# Reshaping a helical minibinder against ribonuclease VapC

A phenylalanine sits at the end of a helix in ribonuclease VapC from Williamsia, with aspartates close on either side and short strands nearby. This mixture of hydrophobic and acidic surface is the site for a 78-residue minibinder. All complexes here are computer models, and every binding outcome is a prediction drawn from them, not a measurement.

Target sequence: MIYLDTSAAVKLIRREPESRSLTEWINASDKGLVSSALLEIELVRAARRLGESTFVGSAFALLDRVACHEIDNDVRRAAAAFTDPLLRSLDAIHLATARDAFDGVVTDFCCYERRLADAARDVGLSVAAPRDNLRR

Starting binder: MDLEEIFKIMMYKVVKGEKSMKENADELFELFEEFGKGYPELQEKYEEFKKAMESGDYKEAQDIIFRGRRIARRIDRQ

Structure prediction before any mutation:
């Protein structure tokens, strides 16, 4: 399964340089899309900041395609257990969901945000950020 | 085959969305019932799963499979 954080999900609702590469990679993989229930908050709020009401509609449409895991007691305990004091709470929820709740089924942590991507690698997740080879 | 592995098979079908869940509904019901049999927690989740599928609450049905997989993992490790 492919885990989407908010930075990846935004590229699926607004056209950005990486959007085509991301869409092609997802489609070629034939993998299901998963995330945290946190994405249901973050993506809609991010869509509102993009300025056009159509992005909010696109956010809800994407969320219908993404299977989101609840922030249950096990996720909260796993998120609280990360020892890095610089790891932000919302990032810890994404990492705990991907690594612990979906342990053994997430093959790709799809993230374009450097700080979260580095933290994901540090906890043993395989980070993916598909992009055009013509662009750095 | 481990109980968790059966739930992973169901997870792969439910994460592909409503169309996949409808197309695979009979198999999902058979797997959940057959391999949840004898485990009260999984039998309870199976009843919830049936109701969610019948009412068209596919998001709840997905969540029930995720919770069932975690229950199955715990059972397998006992």
């Amino acid at each position: 399964m492919i885990y989407l954080d908010t930075s990846a999900a935004v590229k699926l609702i607004r056209r950005e340089p990486e959007s085509r590469s991301l869409t092609e990679w997802i489609n070629a993989s034939d993998k299901g899309l998963v995330s945290s229930a946190l994405l249901e908050i973050e993506l809609v709020r991010a869509a509102r900041r993009l300025g056009e009401s159509t992005f909010v509609g696109s956010a809800f449409a994407l969320l219908d395609r993404v299977a989101c895991h609840e922030i249950d007691n096990d996720v909260r305990r796993a998120a609280a257990a990360f020892t890095d004091p610089l790891l932000r709470s919302l990032d810890a929820i994404h990492l705990a969901t991907a690594r612990d709740a979906f342990d053994g089924v997430v093959t790709d942590f799809c993230c374009y945000e450097r700080r979260l991507a580095d933290a994901a690698r540090d906890v043993g997740l395989s980070v993916a950020a598909p992009r055009d080879n013509l662009r750095r | 085959m481990d109980l968790e592995e059966i739930f992973k098979i169901m997870m792969y079908k439910v994460v592909k969305g409503e169309k996949s869940m409808k197309e695979n509904a009979d198999e999902l019901f058979e797997l959940f019932e057959e391999f949840g049999k004898g485990y009260p927690e999984l039998q309870e989740k199976y009843e919830e799963f049936k109701k969610a599928m019948e009412s068209g609450d596919y998001k709840e049905a997905q969540d029930i499979i995720f919770r069932g997989r975690r229950i199955a993992r715990r059972i397998d490790r006992q």

The binder meets the site with helices 1 and 4. Its Met11 and Phe66 both rest on that phenylalanine, target Phe102, while lysines and arginines reach toward carboxylates and backbone around it. Every swap is made in the binder, and each variant is built on and compared with the incumbent, the best design so far.

## Lys59→Tyr + Phe66→Tyr

Both positions lie on helix 4. Lys59 hydrogen-bonds to the backbone of target Leu63 and Val66, and Phe66 lies against target Ala67, His69 and Phe102. Predicted affinity falls sharply, and the binder has no reliable placement. Losing the lysine's amine could be responsible, as could pushing a hydroxyl into a largely nonpolar contact.

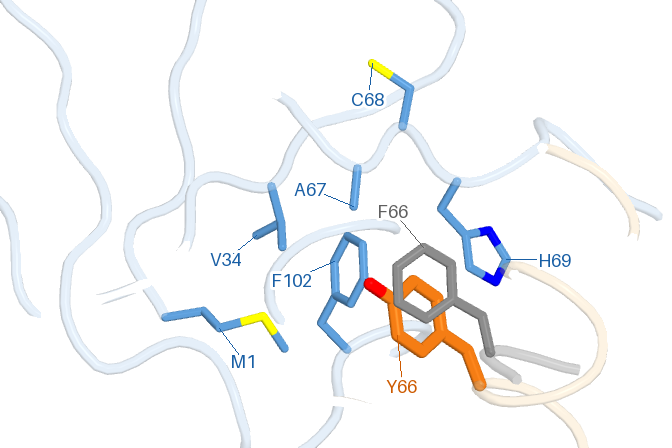
Phe66→Tyr near target Ala67, His69 and Phe102, with the old side chain gray, the new one orange and target residues blue. In every panel, a dashed line is a polar contact in that particular model; some don't hold up in repeat predictions, and the text doesn't count them.

## Lys8→Ser + Lys16→Leu

On helix 1, Lys8 leans on target Val105, while Lys16 pairs with target Asp30 through both its carboxylate and its backbone. The pair of swaps brings a steep fall in predicted affinity and leaves the docking uncertain. Serine is probably too short to reach the valine, and leucine cannot form a salt bridge, so either may contribute.

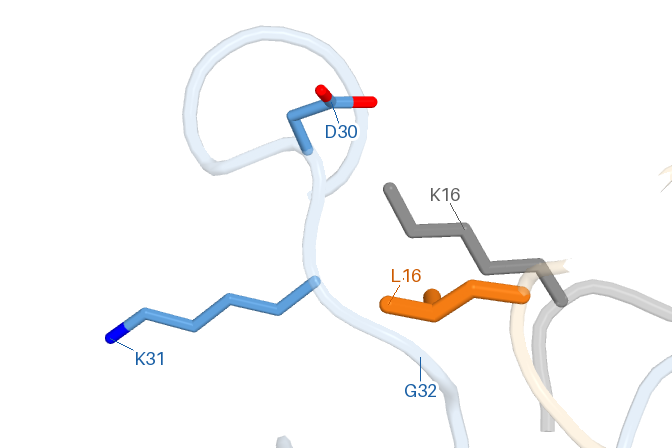
Lys16→Leu beside target Asp30, Lys31 and Gly32.

## Lys16→Leu + Arg70→Trp

The same swap at the partner of target Asp30 is now combined with one at Arg70, which bridges from helix 4 to target Asp72 and Asp74. Predicted affinity falls, and no dependable complex emerges. Both replacements present hydrophobic groups to carboxylates, a likely mismatch, though their shares cannot be separated.

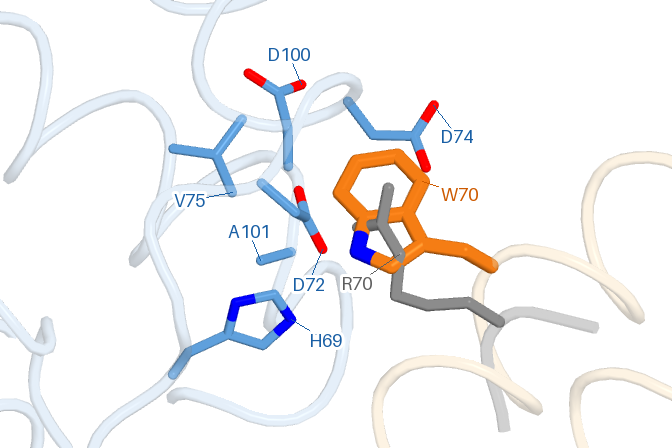
Arg70→Trp near target His69, Asp72 and Asp74.

## Phe66→Leu

Here only the ring that covers target Ala67, His69 and Phe102 is replaced. Predicted affinity falls a long way, and the model cannot settle on a binding mode. Leucine is still hydrophobic, so the inference is that this spot needs the breadth and flat face of phenylalanine against the target's rings.

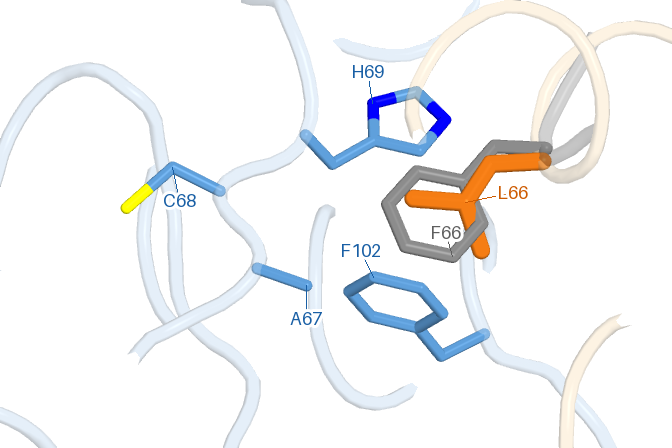
Phe66→Leu, with the variant laid onto the earlier pose, near target Ala67, His69 and Phe102.

## Lys59→Thr

This variant changes just the lysine that reaches the backbone of target Leu63 and Val66. The result is a fall in predicted affinity, with an uncertain pose. Threonine can donate a hydrogen bond, but it probably lacks the reach, as well as the positive charge that suits backbone carbonyls near a helix end.

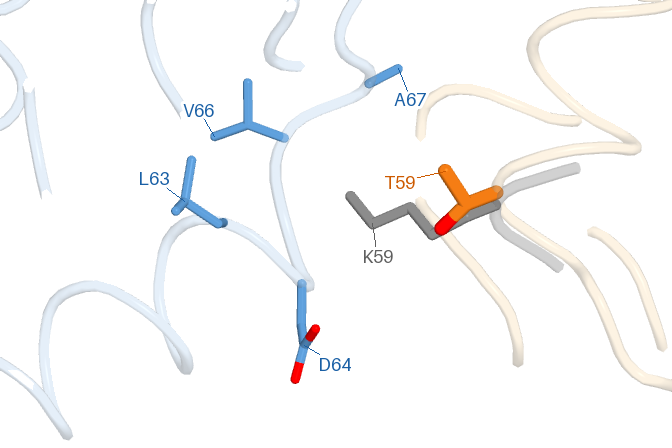
Lys59→Thr near target Leu63, Asp64 and Val66.

## Met11→Arg

Met11 extends from helix 1 to touch target Met1 and Phe102. With arginine there, predicted affinity falls heavily and no convincing arrangement remains. The site has many acidic residues, but this patch is nonpolar, and burying a charge in it is likely costly.

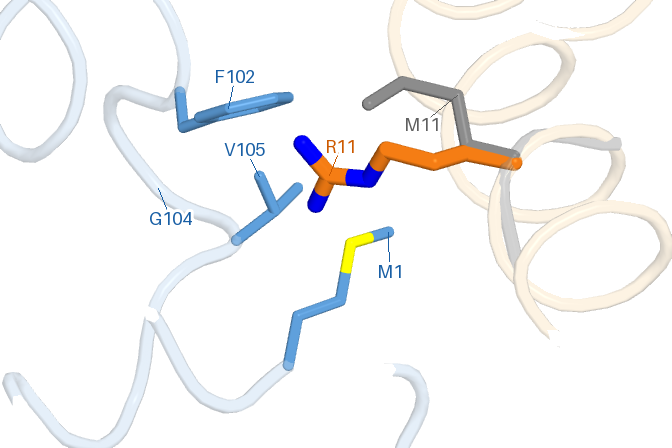
Met11→Arg, overlaid on the earlier pose, near target Met1, Phe102 and Val105.

## Lys8→Ala + Arg73→Phe

Lys8 contacts target Val105, and Arg73, on helix 4, holds target Asp103 by a salt bridge and a backbone hydrogen bond. Predicted affinity falls far below the incumbent's, with the binder's position unresolved. Phenylalanine can make neither polar interaction and alanine offers little packing, so both swaps are suspects.

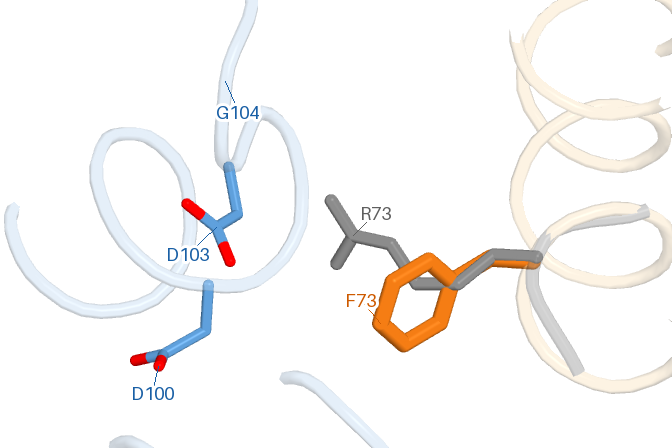
Arg73→Phe, superposed on the earlier pose, near target Asp100, Asp103 and Gly104.

## Met11→Leu + Arg69→Tyr

Met11 sits against target Met1 and Phe102, while Arg69 on helix 4 hydrogen-bonds to the backbone of target Ala101 and Asp103. Predicted affinity rises, and this variant becomes the incumbent.

Leu11 only grazes target Met1. Tyr69 keeps a backbone bond to target Asp103 and adds packing on target Val105, which binder Tyr12 now touches too. Binder Lys8 gains a bond to the backbone of target Gly104. Against that, Lys59 loses its backbone bonds, Arg73 loses its salt bridge, and Glu18 comes close to the like charge of target Asp30. Tyrosine plausibly suits a loop offering both backbone and a hydrophobic side chain, but neither swap is tested alone.

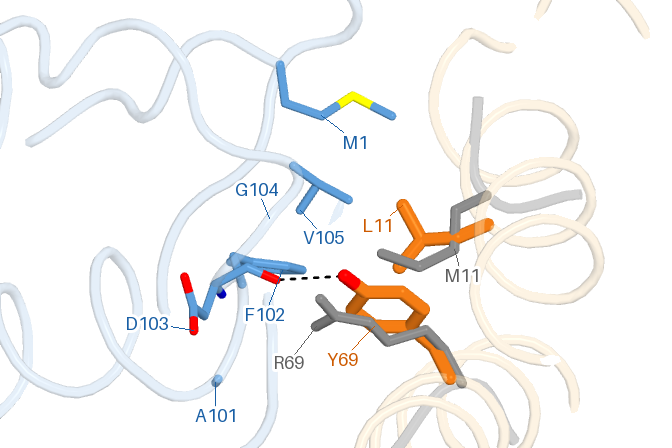
Arg69→Tyr and Met11→Leu with target Met1, Phe102, Asp103 and Val105.

## Leu11→Gln + Arg73→Tyr

In the new incumbent, Leu11 brushes target Met1, and Arg73 bonds to the backbone of target Asp100, Ala101 and Asp103. A large fall in predicted affinity follows, without a trustworthy pose. Glutamine brings polarity to a nonpolar patch, and a tyrosine hydroxyl is probably a poor substitute for a guanidinium spread across neighboring carbonyls. Either could explain it.

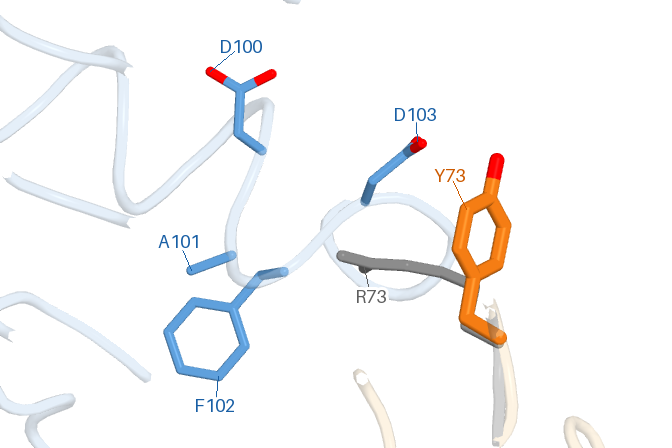
Arg73→Tyr, placed on the earlier pose, near target Asp100, Ala101 and Asp103.

## Val15→Lys + Arg77→His

Val15 on helix 1 nestles among target Met1, Gly32, Val34 and Ala67. Arg77, at the end of helix 4, forms a salt bridge with target Asp103. Predicted affinity falls steeply, and the docking becomes ill-defined. A long charged chain seems ill-suited to the valine's niche, while a shorter, mostly neutral histidine would weaken the ion pair.

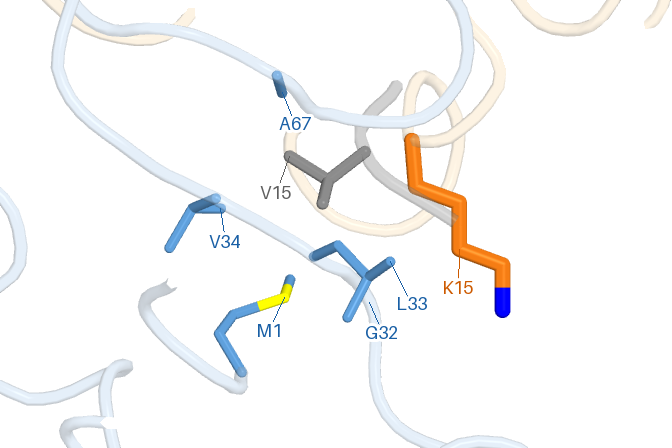
Val15→Lys, laid onto the earlier pose, among target Met1, Gly32, Val34 and Ala67.

## Phe32→Gln

Binder Phe32 lies on helix 2 and has no lasting contact with the target. Predicted affinity rises with glutamine, and the swap is carried forward. Gln32 also stays clear of the target. Elsewhere, Lys59 regains its bond to the backbone of target Val66, Lys16 replaces Val15 against target Gly32, and Glu18 no longer sits close to target Asp30. A small adjustment of the helical bundle may be responsible, since no direct contact accounts for the gain.

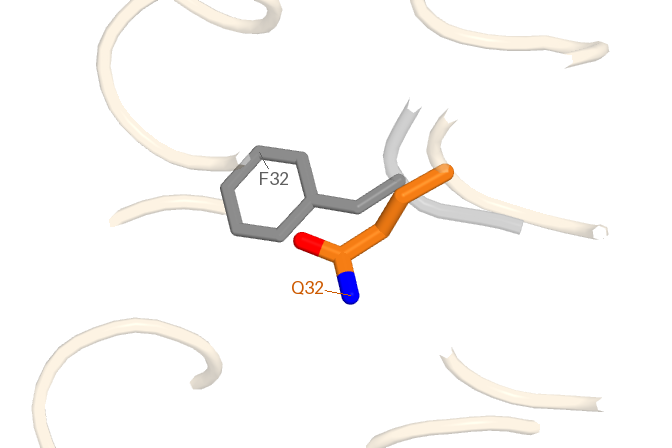
Phe32→Gln, with no target residue close enough to be drawn.

## Glu30→Arg

Binder Glu30 is another helix 2 residue without a steady partner on the target. Reversing its charge leaves predicted affinity essentially unchanged, so the incumbent stays. Arg30 finds no partner either, and Lys16 slips off target Gly32. Extra positive charge this far from the site appears to do little.

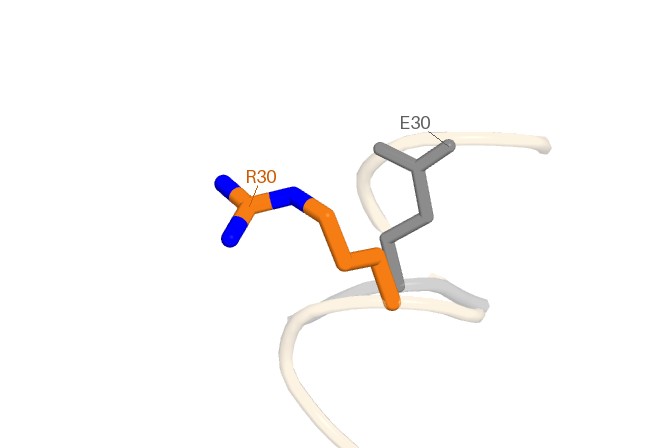
Glu30→Arg, too far from the target for any of its residues to appear.

## Asn24→Asp + Arg73→Lys

Asn24 on helix 2 makes no regular target contact, whereas Arg73 now bonds to the backbone of target Asp100 and Ala101. Predicted affinity falls. Lys73 retains only the bond to target Asp100, Asp24 remains out of contact, and Lys16 leaves target Gly32. Arginine's broader donor group may matter beyond its charge, although an indirect effect of Asp24 cannot be excluded.

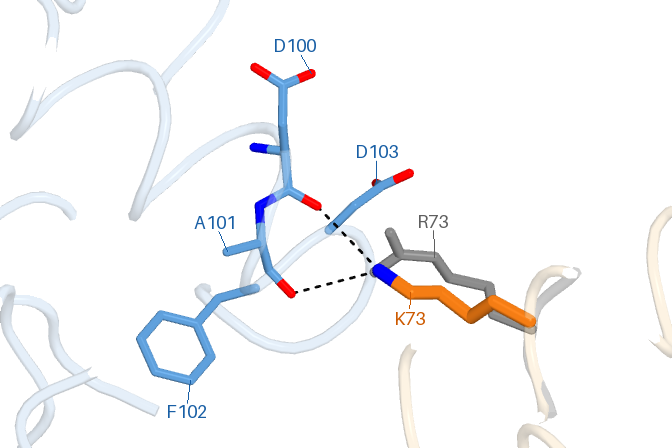
Arg73→Lys beside target Asp100 and Ala101.

## Lys8→Asn + Arg77→Asn

Lys8 lies along target Gly104 and Val105, bonding to the glycine's backbone, and Arg77 pairs with target Asp103. The two asparagines produce a pronounced fall in predicted affinity, and the binder cannot be placed with confidence. Both shorten a side chain and remove a charge, probably loosening the hold on the same target loop.

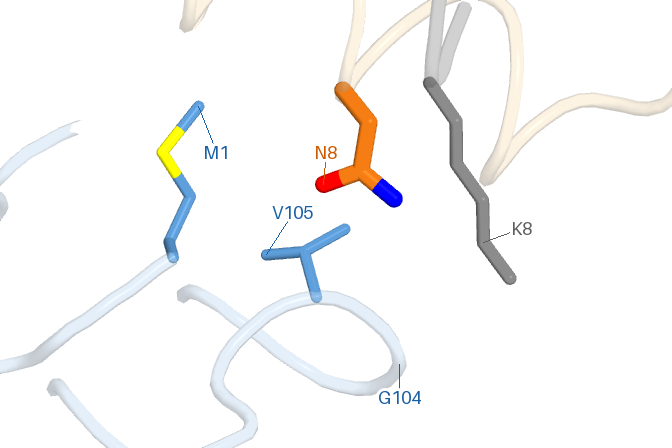
Lys8→Asn near target Met1, Gly104 and Val105.

## Asp63→His

Binder Asp63, on helix 4, makes only glancing contact with target Glu70, another acid. With histidine, predicted affinity rises, giving a new incumbent. His63 hydrogen-bonds to the backbone of target Cys68. Binder Arg67 gains a salt bridge with target Glu70, and Lys59 adds a backbone bond to target Asp64, though Lys16 loses touch with target Gly32. The likely benefit is twofold: a repulsive charge disappears, and its replacement can engage a strand's backbone.

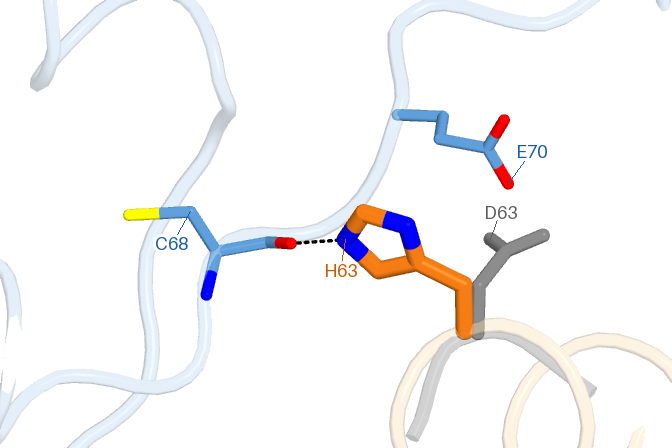
Asp63→His beside target Cys68 and Glu70.

## Val15→Ile + Lys59→Glu

Val15 fits against target Met1, Val34 and Ala67, while Lys59 bonds to the backbone of target Leu63, Asp64 and Val66. Predicted affinity falls markedly, and no clear binding mode survives. Glutamate cannot donate those bonds and would face an aspartate, in keeping with the earlier loss from threonine alone. Isoleucine might also crowd its niche, but this variant cannot tell us.

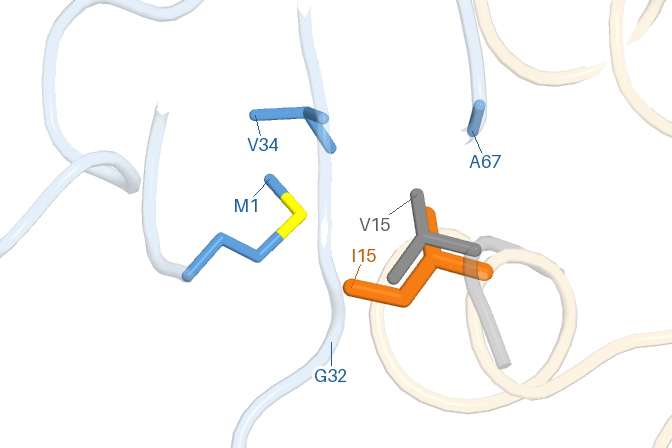
Val15→Ile among target Met1, Val34 and Ala67.

## Arg70→Met

Arg70 hydrogen-bonds to target His69 and forms salt bridges with target Asp72 and Asp74. On its replacement, predicted affinity falls sharply. The binder adopts a different pose, with Met70 against target Val105. Methionine has length but no charge, which suggests that the arginine's polar contacts help fix the binder's orientation.

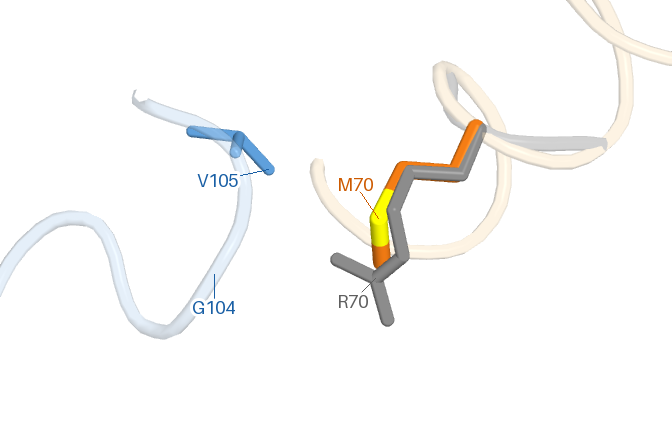
Arg70→Met, with the old binder laid onto the new pose, near target Gly104 and Val105.

## Glu30→Arg + Ile64→Ala

Neither binder Glu30 on helix 2 nor Ile64 on helix 4 touches the target consistently. Predicted affinity rises, and both swaps enter the incumbent. The new residues make no steady contacts either, so the interface offers no explanation. Arg30 alone was neutral in an earlier background, which hints at a role for Ala64, but the gain may need both.

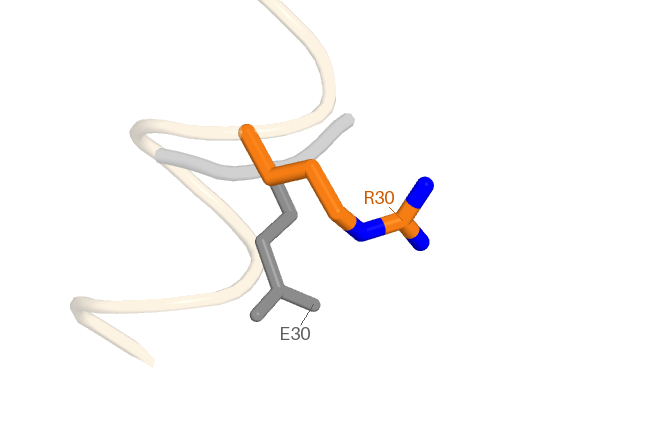
Glu30→Arg, with no target residue near enough to show.

## Gln62→Tyr

Gln62 on helix 4 rests against target Ala67. Tyrosine causes a large fall in predicted affinity and leaves the complex poorly defined. Binder Val15 and Phe66 already share that alanine, so there is probably too little room for another ring.

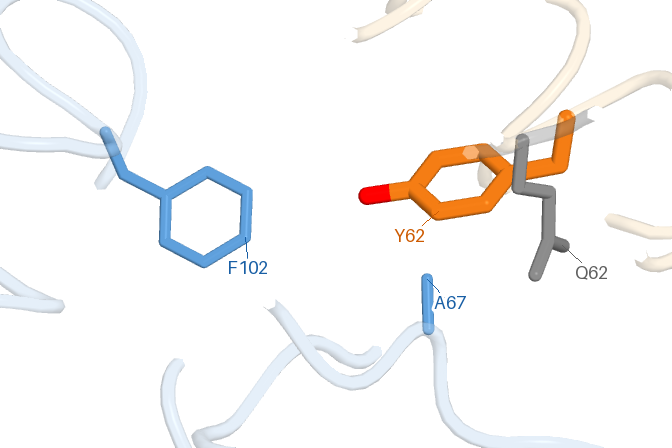
Gln62→Tyr near target Ala67 and Phe102.

## The resulting design

The best design overall carries Met11→Leu + Glu30→Arg + Phe32→Gln + Asp63→His + Ile64→Ala + Arg69→Tyr. Its predicted affinity is far above the starting binder's, and its interface is modeled with confidence.

Final binder: MDLEEIFKIMLYKVVKGEKSMKENADELFRLQEEFGKGYPELQEKYEEFKKAMESGDYKEAQHAIFRGYRIARRIDRQ

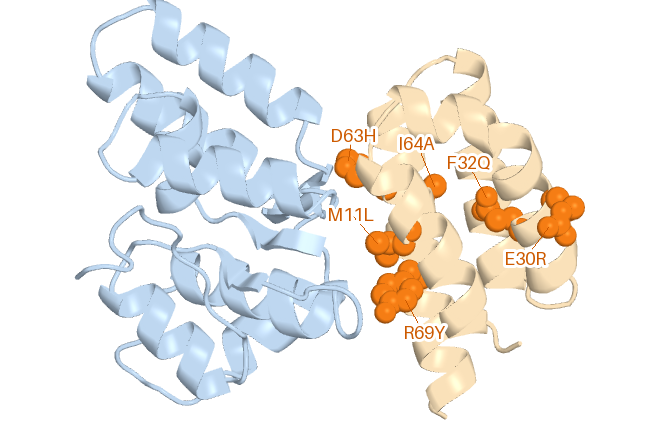
The whole final complex, with the target pale blue, the binder pale orange and side chains that differ from the start as orange spheres.

## What this target wants

The predictions favor a closely fitted nonpolar center. Binder Phe66 should keep its ring against target Ala67, His69 and Phe102, with a modest side chain such as Gln62 beside it. On helix 1, leucine or methionine at 11, Tyr12 and Val15 cover target Met1 and its neighbors, though the evidence for valine comes only from paired swaps.

Around that center, the models favor long, positively charged hydrogen-bond donors. The clearest cases are Lys59, at the backbone of target Leu63, Asp64 and Val66, and Arg70, facing target Asp74. Paired swaps also support keeping Lys8 by target Gly104, Lys16 by target Asp30, Arg73 at the backbone of target Asp100 and Ala101, and Arg77 by target Asp103. Not every rim position needs a charge: His63 and Tyr69 each combine a backbone bond with packing, while Arg67 pairs with target Glu70.

The predictions argue against a charge at binder position 11, leucine at 66, a bulky ring at 62, an acid facing target Glu70, and hydrophobic replacements for the basic residues that meet carboxylates. They also favor exploring positions outside the interface, such as binder 32, where a swap can raise predicted affinity without touching the target.